Side-chain changes in a minibinder against Q56419

The site on the target, UniProt Q56419 (possibly a single domain of it), poses a mixed chemical problem. Nonpolar helical surfaces lie among glutamates and beside arginine-rich loops, so a binder has to cover hydrocarbon while leaving nearby charges paired or in water. The starting design is a helical minibinder of 104 residues.

Target sequence: MEGRTLEEVQEEVFKRHGVLVPKKELEDLAKALEEAGLLLTEKVEARLKEEEEKLKRERPMRLAGLSYPEGEREARAFLEAFRASYPGEGEEARVLLMPHLEPSRVPEVYGAALAALEKTPPPERIYLVGVAHRPLKEKAAALPVPFQTPFGPALPDLPALQALDALLPFELFNTPLAFREEHSLELPLFFLKGRFPEARVLPLLVARRSPELGEALKVVLRDFPGLLVLAVDLSHVGPRFGDTPLTRTLAEEARRRDLGFLERLAEGEPEAALAFLGANPTRIDGVEVVASLLPLLRERKGKVLAHRLDLEAPTLSAVGAGTLVL

Starting binder: SMEEKIRELAEKLAKLAQELAELAAQGEDPEELEKKMEEFIRVVLELYELTKEMNNPEAEYWLEMTIELVWEFLDAFREGNVEDAVELLMYIAEAAAFLAEALS

Predicted complex (target, then binder):
Amino acid sequence: MEGRTLEEVQEEVFKRHGVLVPKKELEDLAKALEEAGLLLTEKVEARLKEEEEKLKRERPMRLAGLSYPEGEREARAFLEAFRASYPGEGEEARVLLMPHLEPSRVPEVYGAALAALEKTPPPERIYLVGVAHRPLKEKAAALPVPFQTPFGPALPDLPALQALDALLPFELFNTPLAFREEHSLELPLFFLKGRFPEARVLPLLVARRSPELGEALKVVLRDFPGLLVLAVDLSHVGPRFGDTPLTRTLAEEARRRDLGFLERLAEGEPEAALAFLGANPTRIDGVEVVASLLPLLRERKGKVLAHRLDLEAPTLSAVGAGTLVL
Amino acid sequence: SMEEKIRELAEKLAKLAQELAELAAQGEDPEELEKKMEEFIRVVLELYELTKEMNNPEAEYWLEMTIELVWEFLDAFREGNVEDAVELLMYIAEAAAFLAEALS
Repeated sequence: MEGRTLEEVQEEVFKRHGVLVPKKELEDLAKALEEAGLLLTEKVEARLKEEEEKLKRERPMRLAGLSYPEGEREARAFLEAFRASYPGEGEEARVLLMPHLEPSRVPEVYGAALAALEKTPPPERIYLVGVAHRPLKEKAAALPVPFQTPFGPALPDLPALQALDALLPFELFNTPLAFREEHSLELPLFFLKGRFPEARVLPLLVARRSPELGEALKVVLRDFPGLLVLAVDLSHVGPRFGDTPLTRTLAEEARRRDLGFLERLAEGEPEAALAFLGANPTRIDGVEVVASLLPLLRERKGKVLAHRLDLEAPTLSAVGAGTLVL
Repeated sequence: SMEEKIRELAEKLAKLAQELAELAAQGEDPEELEKKMEEFIRVVLELYELTKEMNNPEAEYWLEMTIELVWEFLDAFREGNVEDAVELLMYIAEAAAFLAEALS
């Protein structure tokens, strides 16, 4: 940035990475911030404190009417339509890897998860592990409150959550606001609650690799058996993720990378799956979750049921999604 | 070193995001706000150029989160959602601080 103007830097980044941040949008942003400048930070902070207090009691739906229907009857029809988009049969899952990408973008991948759930005995509880899209104070977090769904509240498994918290070297209940808009829990939960309406839930987020979480969960799962769900997306490629524009070659590499990762997990070799990613350029959403949960994935063999690399043409970017049963 | 440069830029980005939120809240110095916005974007774009040089999984995670938050911030702005834009600046500042810490 050796004394170059903003316009010159933007043009160079656009040429190299296909990312366009138009000067007018930057100017409009600056103007909007100026026009809103009366105590706006204090107003935002006050709103966040109020929402944090509400999140200590329950987590409301944020995506109803946007990603899935708000009404229960329509929501059940939605589930059945997604199941129908996957013509295959599932297999029983003790561990399920499923996406958290917008469901309408990858309907057969969610359909494959539903197919697996059909073969899975109703669990007493579900360990739902998503990816934090907001900073956490610690490497991982949980929110021990009901999560609202069109199928009724998904109740927390408080005894299992308290046992997990007691085994960790940090406070597990550390960042309620990170759950407020977290779609990596809400979107999978819709499907899980629809199929297992009586299961309690442990809603967990991983920000950074936490071997401590995996060791603690191994202990907790012995006393509190349940279904482990890794709610993760796969490859993230293209300018939206700090990469060059998607090409056919890059898309083929991303698909190969996703499938190579999933196949190694399916062989019960999670360390080999991580090493495979280290030998290949990658931005995979689920890496921190898998790296945290190694003790729960070792020697557990299974099957890849579905995969799609979802293309986002306006941004020349893509996100991979897959369904894996172990 | 490259990691030291990325750490310094991340620390700078965290400060700029926090200052932008504060300046927007005060509304008293529109010329300073514009200057800080230009500097903020410049630092974001320089971090973009350096993304491929990282070999630190924790720092890579925080950088990816920072980039995603910047896109959400721009989307909130395009939709006229100034309160959300300010909130996202606060998250960007936090993510960039963790990036800098991961590189220390």

All structures here are computed, so every effect on binding is a prediction rather than a measurement.

1. The M54E+L88E+A97E variant of the binder is predicted to lose affinity. In helix 4, Leu88 only grazes target Arg134, whereas Glu88 forms a salt bridge with it. Binder Glu72 loses its own bridge to that arginine, so the new pair may merely replace an old one. Positions 54 and 97 make no lasting target contact before or after, and the three effects cannot be separated. The starting design remains the current lead.

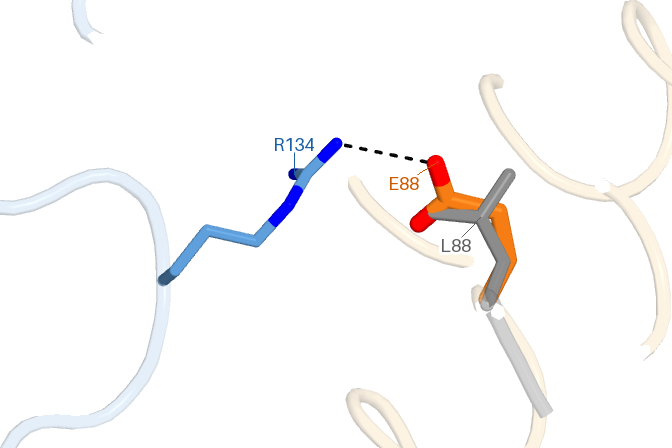
L88E beside target Arg134, with the old side chain gray, the new one orange and the target blue. In every panel, a dashed line is a polar contact in that particular model; the text counts only contacts that most of the models share.

2. With L33Q, binding would probably be greatly improved. Binder Leu33, in helix 2, rests against target Leu33 and Glu34, while glutamine only brushes target Ala30 and Glu34. Farther along the helix, binder Glu38 gains a salt bridge to target Lys23, and binder Arg42 reaches target Thr5 and hydrogen-bonds to the Arg4 backbone. Giving up the leucine contact may let the helix settle more favorably. This candidate becomes the current lead.

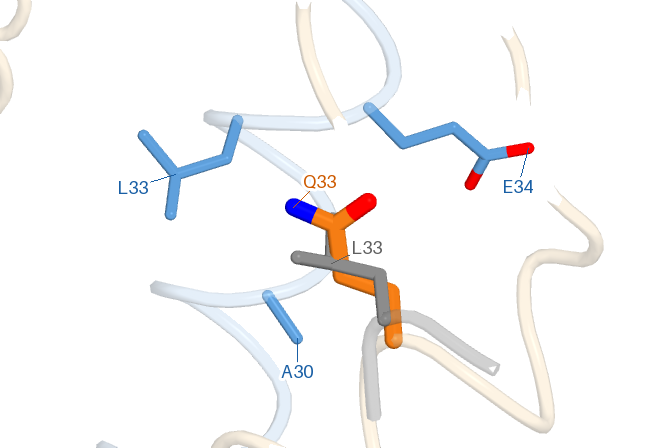
L33Q with target Ala30, Leu33 and Glu34.

3. The short version for K52R: likely worse binding. Binder Lys52 pairs with target Asp243. Arginine gives up that salt bridge, lies against target Gly242, Pro281 and Thr282, and hydrogen-bonds to the Pro281 backbone. It also approaches target Arg257, so a seemingly conservative mutation may trade attraction for repulsion. Lys52 stays.

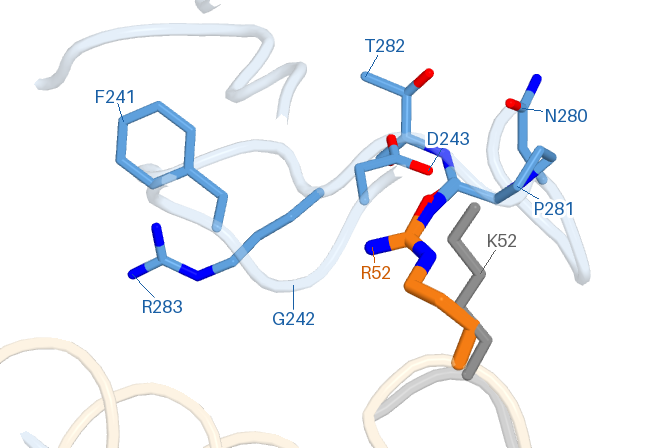
K52R among target residues including Gly242, Asp243, Pro281 and Thr282.

4. Per the model, binding after Q33L+M54K+D84K moves downward from the current lead. The restored leucine sits against target Ala30 and Leu33, and loop position 54 still has no steady partner. In helix 4, Asp84 bridges to target Arg47; Lys84 pairs with target Glu181 instead, but close to the positive Arg134 and Arg180. Reversing L33Q plausibly contributes, though no mutation is isolated here. None is kept.

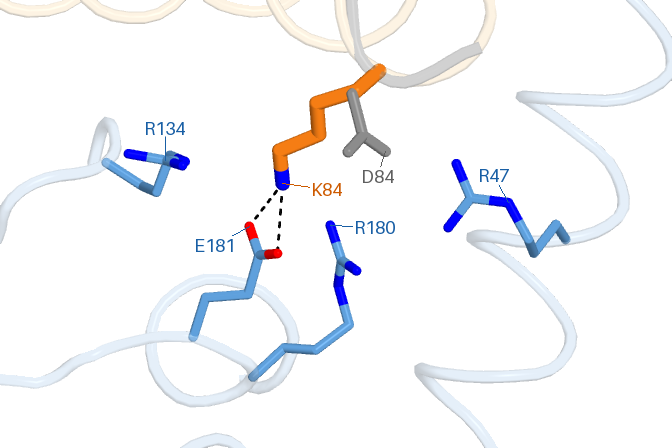
D84K with target Arg47, Arg134, Arg180 and Glu181.

5. The W62Q variant is expected to keep about the same affinity. Trp62, in helix 3, covers target Pro135 and Arg208, and glutamine retains only the Arg208 contact. The large ring appears dispensable, although contacts gained elsewhere may mask its loss. The current lead keeps tryptophan.

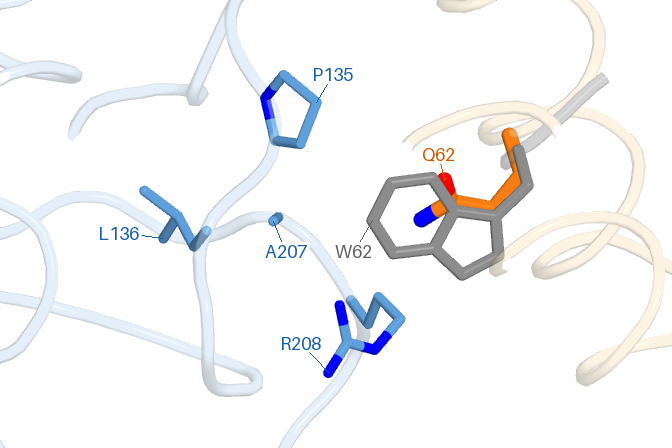
W62Q with target Pro135, Leu136, Ala207 and Arg208.

6. With A25G+Y61H, binding would probably be improved. In a binder loop, Ala25 has no persistent contact, while glycine lightly touches target Gly37 and Leu38. In helix 3, His61 lies against target Ala207 and Arg208 as tyrosine does, but the hydrogen bond moves from the backbone of target Ala132 to that of Ala207. Either a more flexible loop or the smaller polar ring could be responsible. Both mutations enter the current lead.

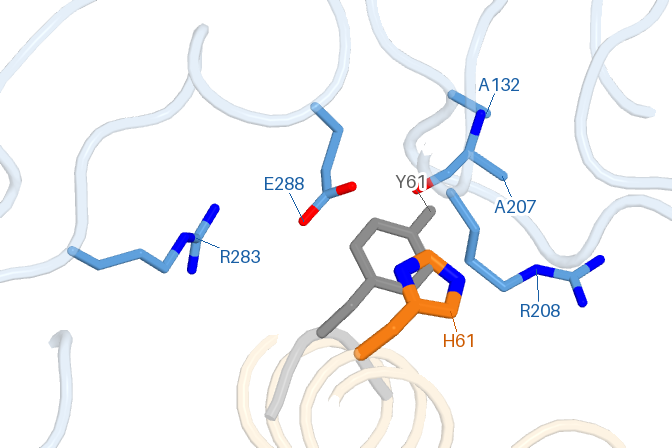
Y61H with target Ala132, Ala207, Arg208, Arg283 and Glu288.

7. The short version for E34K: likely no change in binding. Binder Glu34, in helix 2, scarcely reaches target Ala30, whereas lysine forms a salt bridge with target Glu27. The charges suit each other, but an exposed pair competes with water, and losses elsewhere, including binder Trp71 against target Arg240, may offset it. The candidate is set aside.

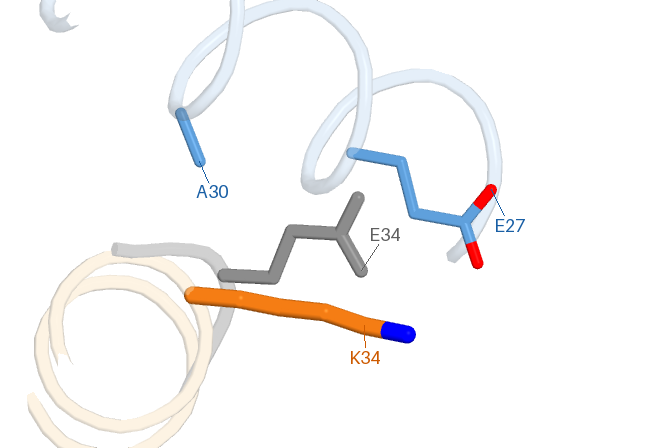
E34K with target Glu27 and Ala30.

8. Modelled binding after E58N moves neither up nor down. Binder loop residue Glu58 forms a salt bridge with target Arg208, which the shorter, neutral asparagine only skims. That bridge seems to contribute little, or is balanced by new hydrogen bonds from binder Gly25 and Gln33 to target Glu34. Glu58 stays.

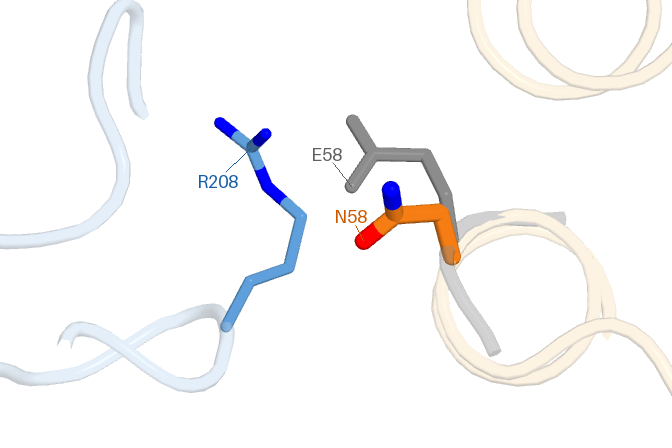
E58N beside target Arg208.

9. The R42K+L74M variant loses affinity in the prediction. In helix 2, Lys42 preserves arginine's hydrogen bond to the target Arg4 backbone and its contact with Leu6, but exchanges target Thr5 for Val9. In helix 3, Leu74 grazes target Val21, while methionine settles against target Leu29. Binder Met37, Leu45 and Glu49 each lose a nonpolar partner, which may matter, but the contacts do not single out a cause. Neither mutation is kept.

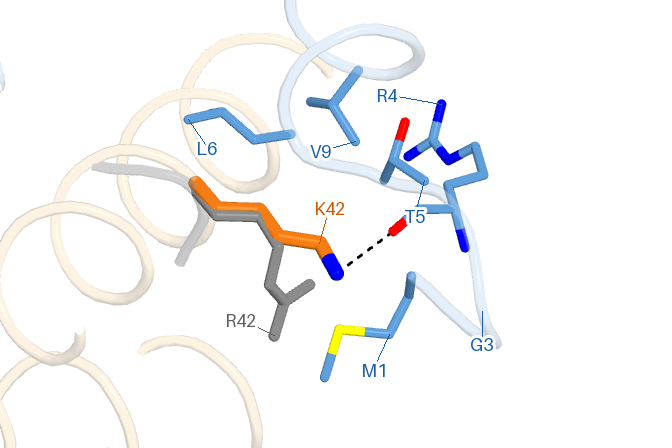
R42K with target residues including Arg4, Thr5, Leu6 and Val9.

10. With E34K+E64Q, binding would probably be slightly improved. Lys34 again replaces a faint contact with target Ala30 by a bridge to Glu27. In helix 3, Gln64 stays against target Arg283 but lacks glutamate's salt bridge. Since E34K alone makes no clear difference on the same lead, the small gain seems to come from E64Q or the combination; the contacts do not show why. Both are carried forward.

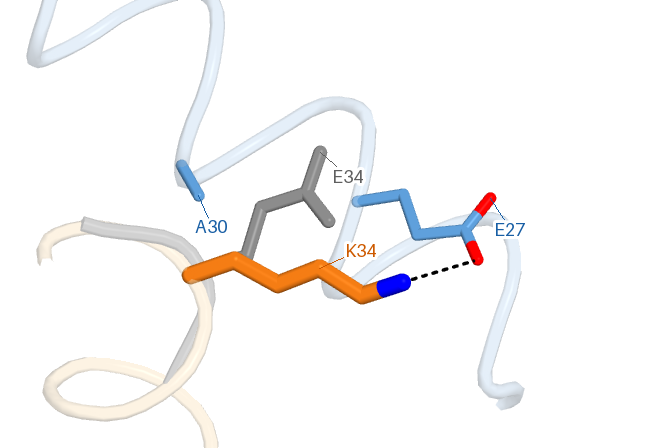
E34K, made together with E64Q, near target Glu27 and Ala30.

11. For E28S+H61Y, the short version is likely unchanged binding. Binder loop position 28 has no stable target contact with either side chain. Tyr61 keeps histidine's contacts with target Ala207 and Arg208 but drops the backbone hydrogen bond. Either ring seems acceptable, which cautions against crediting histidine alone for candidate 6. The current lead stands.

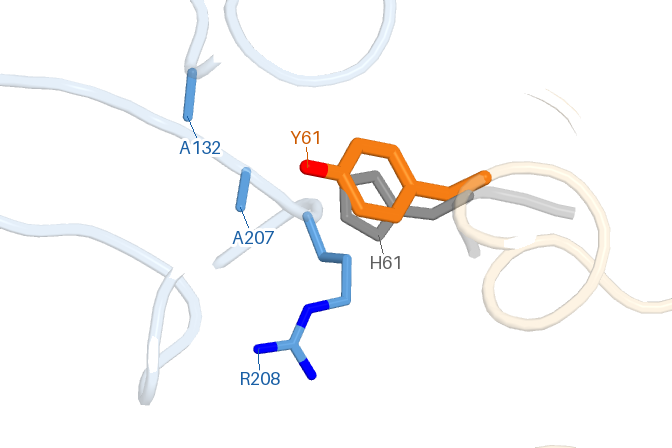
H61Y with target Ala132, Ala207 and Arg208.

12. Computed binding after M37L+L45S moves downward. Both positions lie in helix 2. Leu37 meets the same target residues as methionine: Leu26, Leu29 and Ala30. Leu45, however, covers target Val9, Gln10 and Val13, while serine makes only glancing contact with target His17 and Val19. Uncovering that largely nonpolar patch is the likelier cause, though neither mutation is tested alone. Both are dropped.

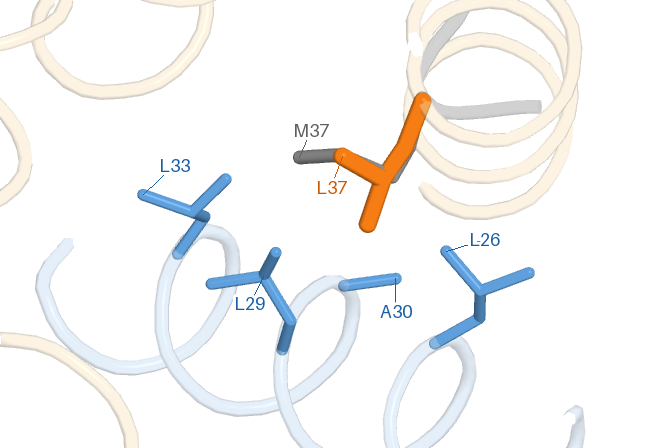
M37L with target Leu26, Leu29, Ala30 and Leu33.

13. The M54K variant is predicted to lose affinity by a large margin. Binder loop residue Met54 only brushes target Asn280, and lysine finds no steady partner. Yet the whole binder shifts: its Met37 leaves target Leu29 and Ala30, and its Pro30 leaves target Glu34. The local contacts do not explain this. Methionine may support the binder's own shape, an inference consistent with candidates 1 and 4, which also put a charge here. Met54 stays.

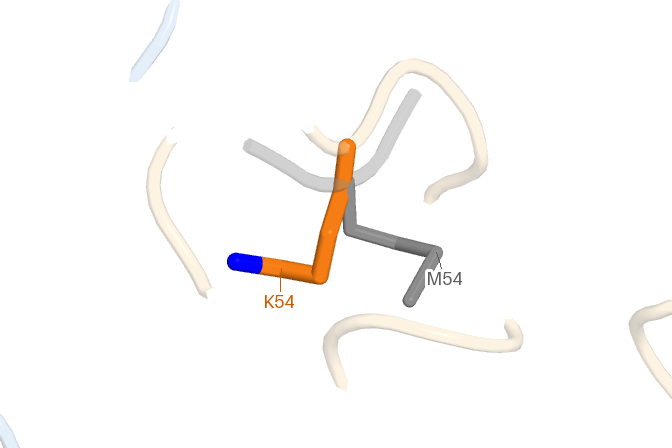
M54K, with no target residue near enough to be drawn.

14. With A21L+W62Y+F73M, binding would probably be a little better. In helix 1, the Ala21 backbone hydrogen-bonds to target Thr41, which Leu21 only touches lightly. In helix 3, Met73 has less contact with target Leu29 than phenylalanine does, while Tyr62 keeps target Pro135 and Arg208 and adds Ala207. Binder His61 gains a hydrogen bond to the target Ala132 backbone and binder Glu68 a bridge to target Arg240, although binder Glu58 loses its bridge to Arg208. Helix 3 may fit the target loops better, but no single mutation can take the credit. All three are kept.

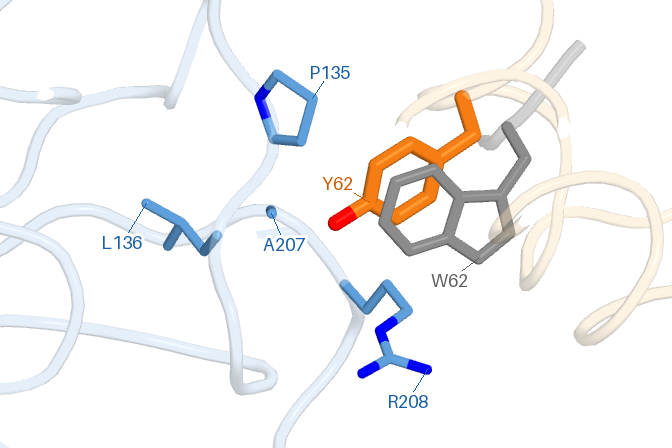
W62Y with target Pro135, Leu136, Ala207 and Arg208.

Candidate 14 is the best design overall, carrying A21L+A25G+L33Q+E34K+Y61H+W62Y+E64Q+F73M. Its interface is modelled with confidence, and its predicted binding is far better than that of the starting design.

Final binder: SMEEKIRELAEKLAKLAQELLELAGQGEDPEEQKKKMEEFIRVVLELYELTKEMNNPEAEHYLQMTIELVWEMLDAFREGNVEDAVELLMYIAEAAAFLAEALS

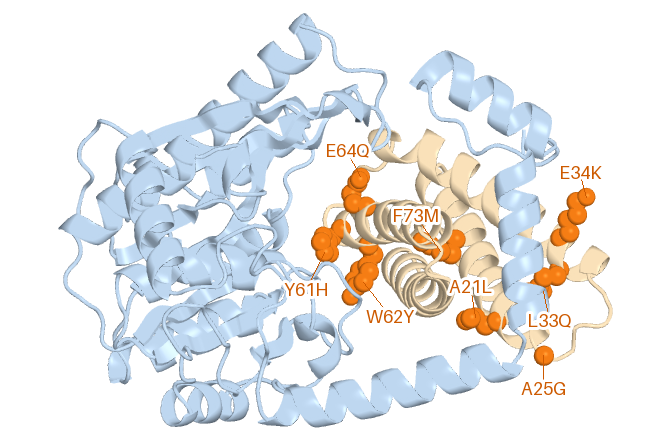
The final complex, with the target pale blue, the binder pale orange and side chains that differ from the start as orange spheres.

The predictions favor a binder that lays substantial nonpolar side chains on the target's helices: Met37 on target Leu29 and Ala30, Ile41 on Val21 and Leu26, Leu45 on Val9 and Val13, and Val86 and Met90 on Val44. Binder Met65, Tyr91 and Phe98 gather around target Pro135, while binder Tyr48 and Trp71 hydrogen-bond to the target backbone at Pro239 and Arg240. Binder glutamates 68, 72, 83 and 87 pair with target arginines. Most of these positions are never varied, so their importance is inferred from the structures.

The clearest predicted preference is for glutamine over leucine at binder position 33. Position 61 accepts histidine or tyrosine, and position 62 tolerates an aromatic ring or glutamine. Leu21, Gly25, Lys34, Gln64 and Met73 are favored only as parts of combinations. The predictions argue against a charge at position 54, especially lysine, against arginine at 52 and, less certainly, against a small polar residue at 45. An added salt bridge does not by itself assure better predicted binding, so each mutation is best judged by how the rest of the interface responds.